An arginine on a helix of the target, a bacterial NifU family protein, sat at the centre of the site, where loops from both chains of an antibody Fv met around it. Every structure and outcome here came from computational prediction of the interface, and none was measured.

Target sequence: MEDFINNIIAPRIQADGGWVEFVSYSASRQHLTLIFRAECSKCIALARCCDWIRAQIKQQFDLIVTISAVPQKPFFWDR

Starting Fv: VH: QITLKESGPTLVKPTQTLTLTCTVSGFSLTDYSIHWIRQPPGKALEWLGVIFDSGNKRYNAAFMSRLTITKDNSKNQVVLTMNNMDPVDTATYYCARSEYLEYYFDYWGQGTLVTVSS VL: DIQMTQSPSSLSASVGDRVTITCKASQDVLFSLAWYQQKPGKAPKLLIYDATTRATGVPDRFSGSGYGTDFTFTISSLQPEDIATYFCQQHIYLPATFGQGTKLEIK

Modelled complex:
Amino acid sequence: MEDFINNIIAPRIQADGGWVEFVSYSASRQHLTLIFRAECSKCIALARCCDWIRAQIKQQFDLIVTISAVPQKPFFWDR
Amino acid sequence: QITLKESGPTLVKPTQTLTLTCTVSGFSLTDYSIHWIRQPPGKALEWLGVIFDSGNKRYNAAFMSRLTITKDNSKNQVVLTMNNMDPVDTATYYCARSEYLEYYFDYWGQGTLVTVSS
Amino acid sequence: DIQMTQSPSSLSASVGDRVTITCKASQDVLFSLAWYQQKPGKAPKLLIYDATTRATGVPDRFSGSGYGTDFTFTISSLQPEDIATYFCQQHIYLPATFGQGTKLEIK
Repeated sequence: MEDFINNIIAPRIQADGGWVEFVSYSASRQHLTLIFRAECSKCIALARCCDWIRAQIKQQFDLIVTISAVPQKPFFWDR
Repeated sequence: QITLKESGPTLVKPTQTLTLTCTVSGFSLTDYSIHWIRQPPGKALEWLGVIFDSGNKRYNAAFMSRLTITKDNSKNQVVLTMNNMDPVDTATYYCARSEYLEYYFDYWGQGTLVTVSS
Repeated sequence: DIQMTQSPSSLSASVGDRVTITCKASQDVLFSLAWYQQKPGKAPKLLIYDATTRATGVPDRFSGSGYGTDFTFTISSLQPEDIATYFCQQHIYLPATFGQGTKLEIK
């Protein structure tokens, strides 16, 4: 999973001006946690990126996964 | 109906700059990527470059020093500019569409033959 | 860049025949392989993508198989309108790269 995200998924998204990073994959839950930046972090674009990633994972591994995006703090103040 | 159409000069002299326009209809340039692909007579297709739906660009390294791709989303136009043309650049030039993050081409223009000679 | 090698370079067959064309990639392209039909003086038409998926409106007689580096394109029952040149194309990485083509003729 991690190698597929890093070597296939991420370079393709980067070519389009987006960014994705692998955080974790739980095989027992079939759950993938990713960081999105740039074009892929926008609300509508995030949904397109995630749909495309799920389709690639289904094609490659015959797995149906759920994806969560790690929220980014856009401002310097924390709560 | 989805269409793409290439337009521009069909004859260019060596060292001149080629400018081709791809005019699209039936879809938005904000949702799809446009690629430029050429076919020299009797030879395989060569991918030149892409302008993505985002406006970002990628060029084939073999042509990167001579290529510029731009677009105007409101005019449904994508423009290829290729500098310093040589007779070996004689080919049919196509624009073609791909879906988001895909690199296969579901719709193609009819193509335009560009001849480079004195 | 990934080199695509097709065989045969030309093929002659009768209407109703099963036709098979092969494509080999110089590197692993997973399932990211497309097949196109090009008639003389026309643009390529997408037939197959993702190795096995038929594009919209493409007849069932066209099929693809393979994974990794070795791919096969099949016409199950050749029709007169299938006279064309057929190309494979890897779509895993840019630059997109194409096979040299297979010219199909009717006997």

Numbering ran sequentially along each chain, with no antibody scheme. Binder residues are marked heavy or light, and all others are the target's. That central arginine, R12, formed a salt bridge with heavy E102 and hydrogen bonds to the backbones of heavy L101, light H91 and light I92.

Upon heavy L101W with light F31Q, the complex was predicted to form far less readily than with the starting design, the first incumbent. The leucine had nestled among R12, I13, D16 and W52, while the phenylalanine had rested against Q59. The variant could not be placed reliably on the target. Tryptophan may have overfilled the leucine's niche, but the two changes could not be separated.

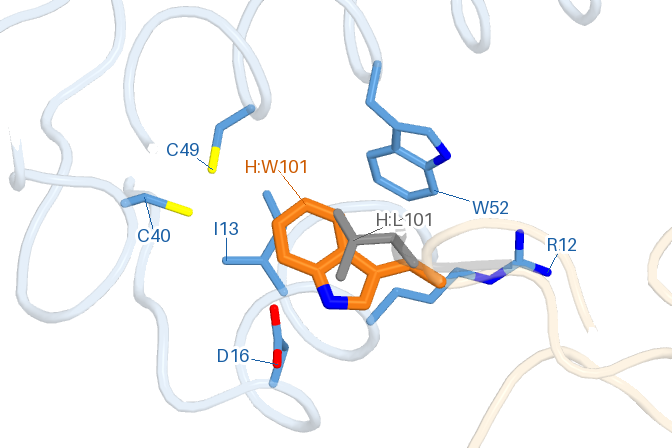
Heavy L101W near target R12, I13, D16 and W52, with the old side chain gray, the new one orange and target residues blue. Throughout, dashed lines are the polar contacts of just the one model drawn; the discussion ignores those that don't recur across predictions.

With heavy R58M and light L30S, the binder was expected to bind much less tightly than the incumbent. The arginine had hydrogen-bonded to the Q14 backbone and lain against A15, and the leucine had covered I8. No dependable binding mode remained. Methionine lacks arginine's hydrogen-bond donors and serine offers little nonpolar surface, so either could have contributed.

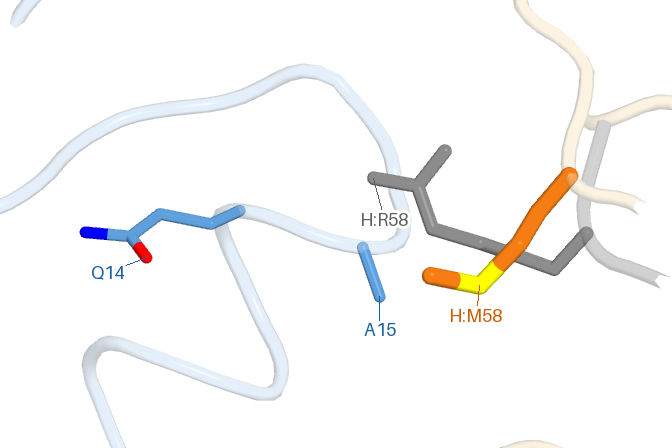
Heavy R58M beside target Q14 and A15.

When heavy E102L was introduced, the predicted verdict for binding was severe impairment. The glutamate had paired with R12 and hydrogen-bonded to W52, and with leucine the arrangement of the complex became uncertain. Leucine can make neither interaction, which suggested that this spot needed a polar acceptor.

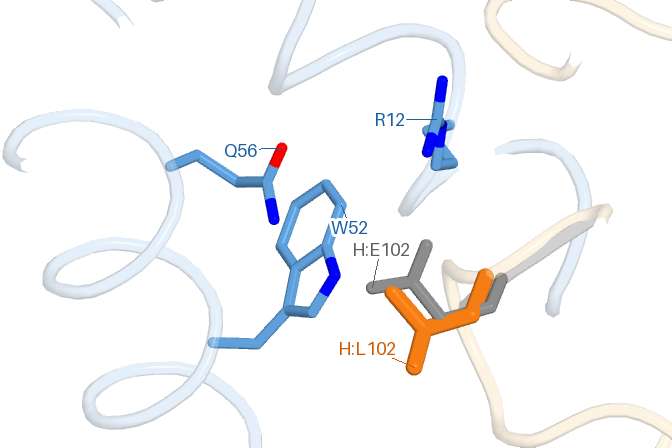
Heavy E102L, laid onto the incumbent's pose, with target R12, W52 and Q56.

Per the model, heavy F52W with heavy Y100R probably lowered affinity sharply. The phenylalanine had leaned on A15 and D16, and the tyrosine on R48, C49 and W52. The variant had no trustworthy placement. A bulkier ring could have crowded the first patch, or the new positive charge could have repelled R48.

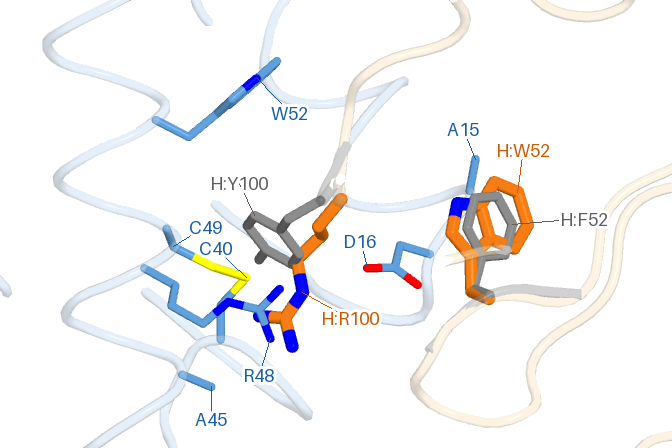
Heavy F52W and heavy Y100R, laid onto the incumbent's pose, with target A15, D16, R48, C49 and W52.

The heavy Y103V variant showed greatly reduced predicted binding. This CDR-H3 tyrosine had lain against R12, and valine left the docking unresolved. An aromatic face suits arginine's flat, charged end, which a short, branched side chain probably could not cover.

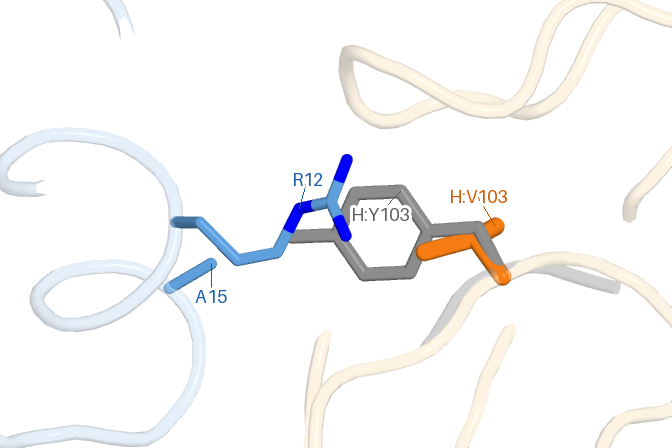
Heavy Y103V beside target R12 and A15.

With heavy F52H on the binder, computed affinity fell far below the incumbent's. No convincing complex emerged to replace the CDR-H2 phenylalanine's packing against A15 and D16. Histidine kept a ring, but a smaller, more polar one, apparently a poor partner for the alanine's methyl group.

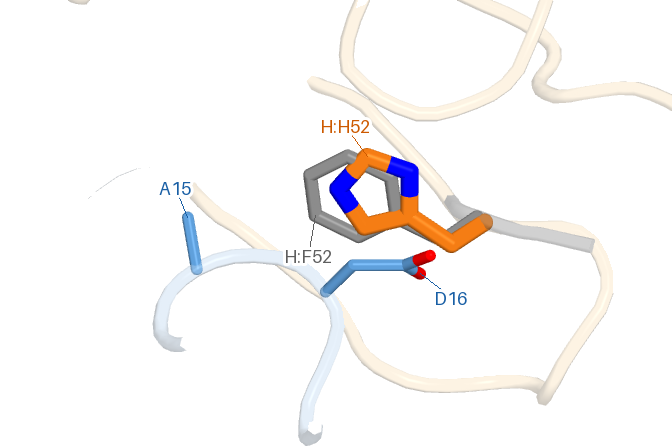
Heavy F52H, laid onto the incumbent's pose, with target A15 and D16.

Upon light Y93Q, the complex was predicted to form about as readily. The CDR-L3 tyrosine had hydrogen-bonded to the N7 backbone and touched I8, whereas glutamine held no lasting contact. Those interactions therefore seemed dispensable. The change was not kept.

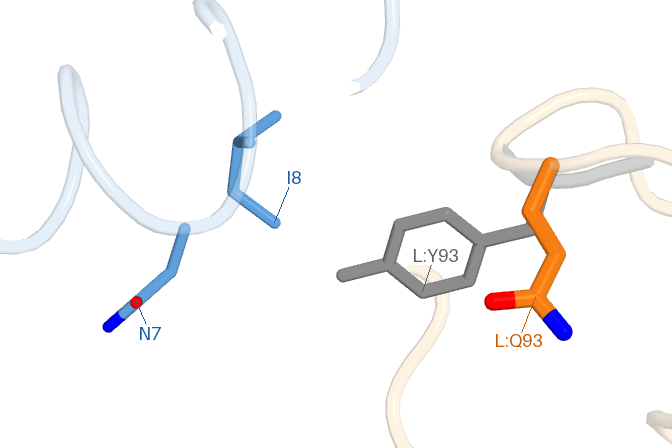
Light Y93Q beside target N7 and I8.

With light L30Q, the binder was expected to bind less tightly. The CDR-L1 leucine had made a hydrophobic contact with I8, and the glutamine variant could not be positioned with confidence. A polar amide was probably a poor cover for isoleucine, consistent with the earlier pair that put serine here.

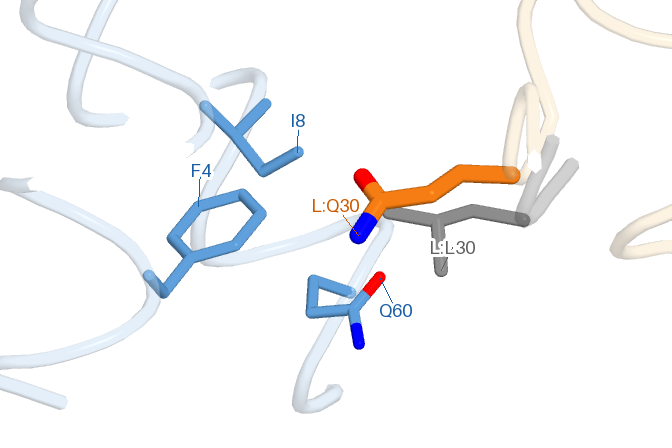
Light L30Q near target F4, I8 and Q60.

When heavy Y100Q and heavy E102W were introduced together, the computed verdict was a large impairment. They removed both the ring lying against R48, C49 and W52 and the carboxylate engaging R12 and W52. No reliable new contacts could be read, and neither change could be blamed individually.

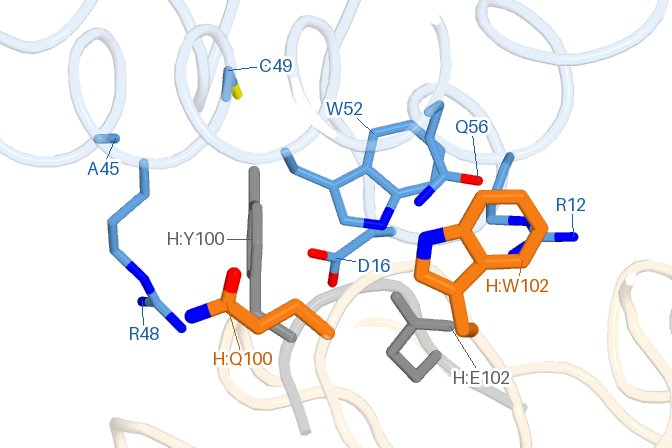
Heavy Y100Q and heavy E102W, laid onto the incumbent's pose, with target R12, R48, C49 and W52.

Per the model, heavy Y100N alone probably lowered affinity a great deal. The binding geometry became doubtful once the tyrosine was gone. Small, polar asparagine presumably could not span the surface of R48, C49 and W52 as the ring had.

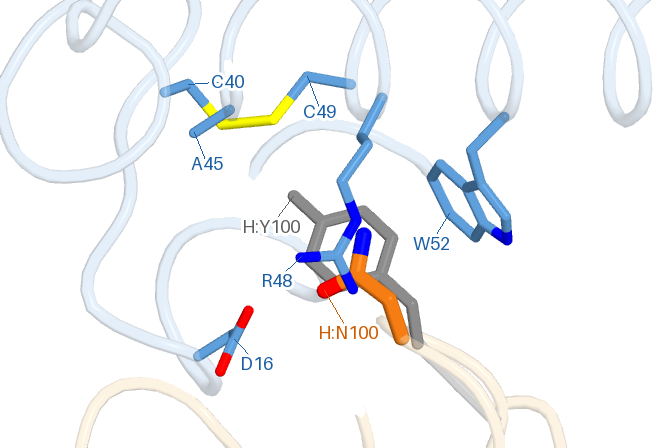
Heavy Y100N near target R48, C49 and W52.

The heavy R58H variant showed essentially unchanged predicted binding. Histidine gave up the hydrogen bond to the Q14 backbone and only grazed A15. Heavy S54 also lost its bond to the D16 backbone, and heavy L101 its packing against R12. Meanwhile heavy Y103 gained a hydrogen bond to the R12 backbone and light Y93 met P11, perhaps compensating. The incumbent stayed.

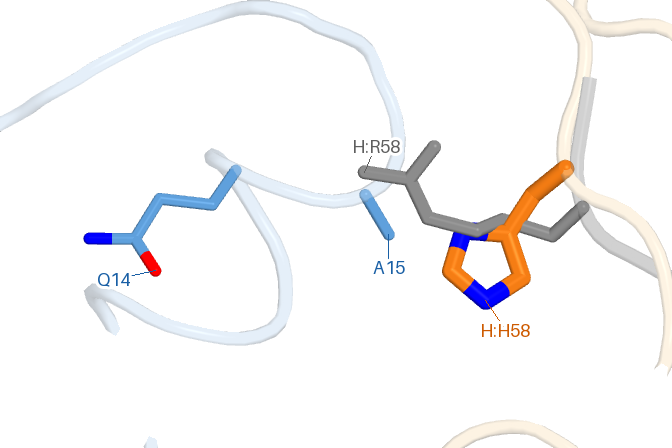
Heavy R58H beside target Q14 and A15.

With heavy R58H and heavy L101E on the binder, modelled affinity dropped steeply relative to the incumbent. No credible complex was found. Since the histidine alone had been tolerated, the glutamate was the likely cause: it would have put a negative charge beside D16 and against the nonpolar I13 and W52.

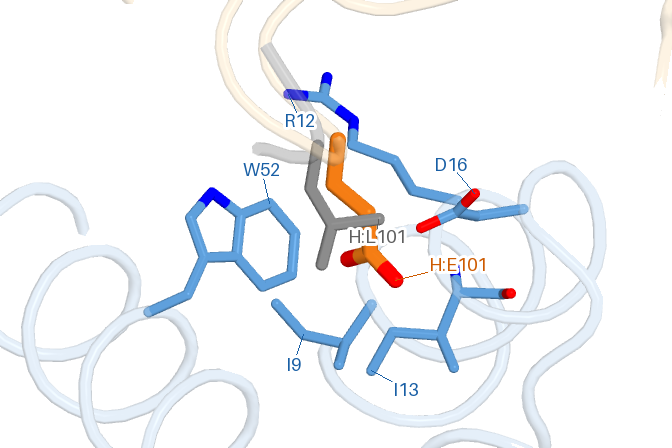
Heavy L101E, laid onto the incumbent's pose, with target R12, I13, D16 and W52.

Upon heavy F52E, the complex was predicted to form far less readily. The ring over A15 and D16 was gone, and the Fv found no settled position. Repulsion from D16 was plausible, although histidine's similar result pointed to loss of the hydrophobic ring as the shared problem.

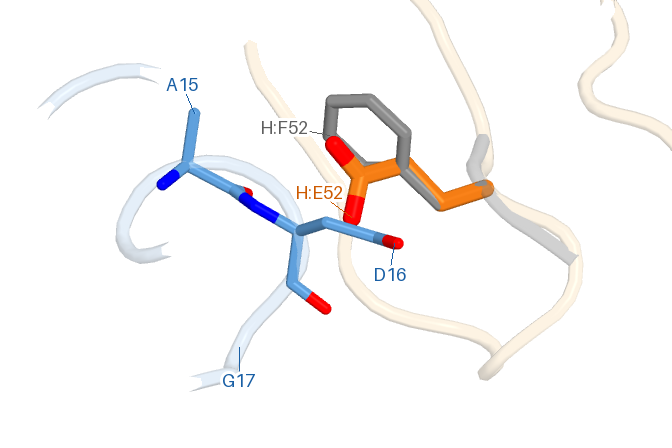
Heavy F52E, laid onto the incumbent's pose, with target A15, D16 and G17.

With heavy L101I, the binder was expected to bind much less tightly. Even this isomer of leucine gave no reliable fit among R12, I13, D16 and W52. Isoleucine branches closer to the backbone, so the niche, or the loop presenting the backbone to R12, seemed to demand a particular shape as well as hydrophobicity.

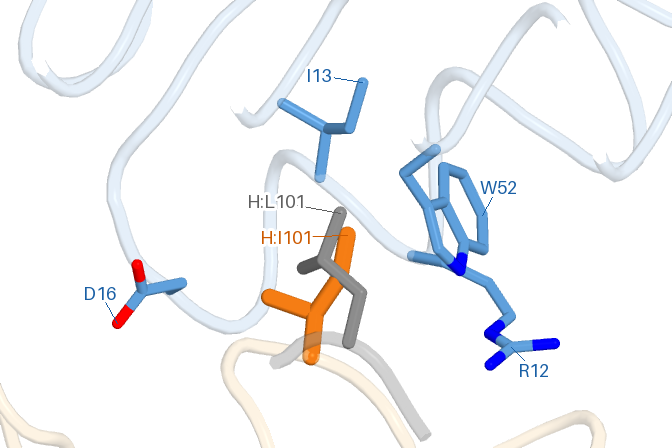
Heavy L101I among target R12, I13, D16 and W52.

When heavy Y100F was introduced, the predicted verdict was improvement, and the variant became the incumbent. Phenylalanine kept the tyrosine's packing against R48, C49 and W52. Elsewhere, heavy N56 and light Y93 lost their hydrogen bonds to the backbones of D16 and N7, respectively. The contacts did not explain the gain, though shedding the hydroxyl may have made the ring easier to bury.

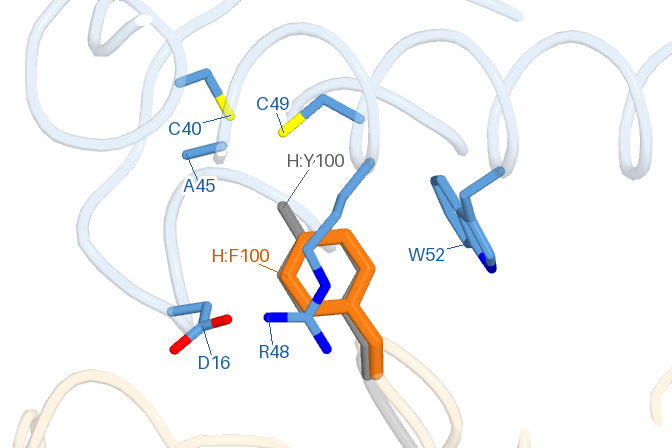
Heavy Y100F near target R48, C49 and W52.

Per the model, light S32Y with light A96L, added on top of heavy Y100F, probably boosted affinity greatly, and both were kept. The serine had only brushed R12, whereas tyrosine lay against I8 and hydrogen-bonded to Q56, a pairing suited to a ring with a polar tip. Neither alanine nor leucine at light 96 held a steady contact with the target. Light Y67 gained packing against Q60, while heavy E102 lost its salt bridge to R12 but kept its bond to W52. The new tyrosine offered the more visible explanation, but an indirect effect of the leucine could not be excluded.

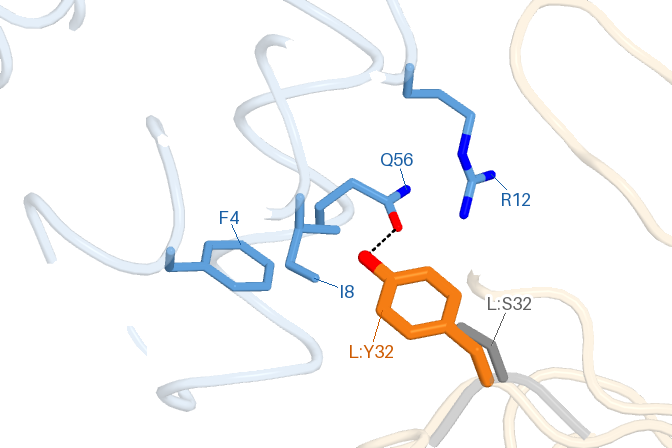
Light S32Y near target F4, I8, R12 and Q56.

The best design overall carried heavy Y100F, light S32Y and light A96L, and was predicted to bind far better than the start, with a confidently modelled interface.

Final Fv: VH: QITLKESGPTLVKPTQTLTLTCTVSGFSLTDYSIHWIRQPPGKALEWLGVIFDSGNKRYNAAFMSRLTITKDNSKNQVVLTMNNMDPVDTATYYCARSEFLEYYFDYWGQGTLVTVSS VL: DIQMTQSPSSLSASVGDRVTITCKASQDVLFYLAWYQQKPGKAPKLLIYDATTRATGVPDRFSGSGYGTDFTFTISSLQPEDIATYFCQQHIYLPLTFGQGTKLEIK

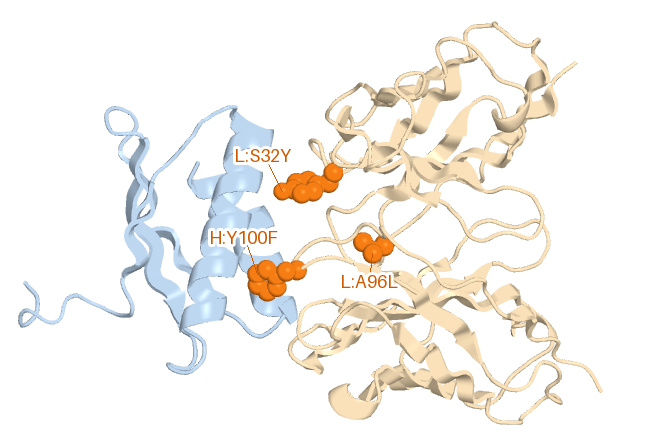
The whole final complex, with the target pale blue, the binder pale orange and the side chains of heavy F100, light Y32 and light L96 as orange spheres.

Against this target, the predictions favored a closely fitted heavy-chain core. It consisted of leucine at heavy 101 among R12, I13, D16 and W52, tyrosine at heavy 103 against R12, phenylalanine at heavy 52 over A15 and D16, and an aromatic ring at heavy 100, preferably phenylalanine, against R48 and C49. Glutamate was preferred to leucine at heavy 102, perhaps for its hydrogen bond to W52, since the best design did without the salt bridge.

On the light chain, the predictions favored leucine at light 30 over I8, and tyrosine at light 32 together with leucine at light 96. Heavy 58 tolerated histidine and light 93 tolerated glutamine. The changes to avoid were polar or small replacements for the core rings, a polar residue at light 30, and departures from leucine at heavy 101, even one as mild as isoleucine.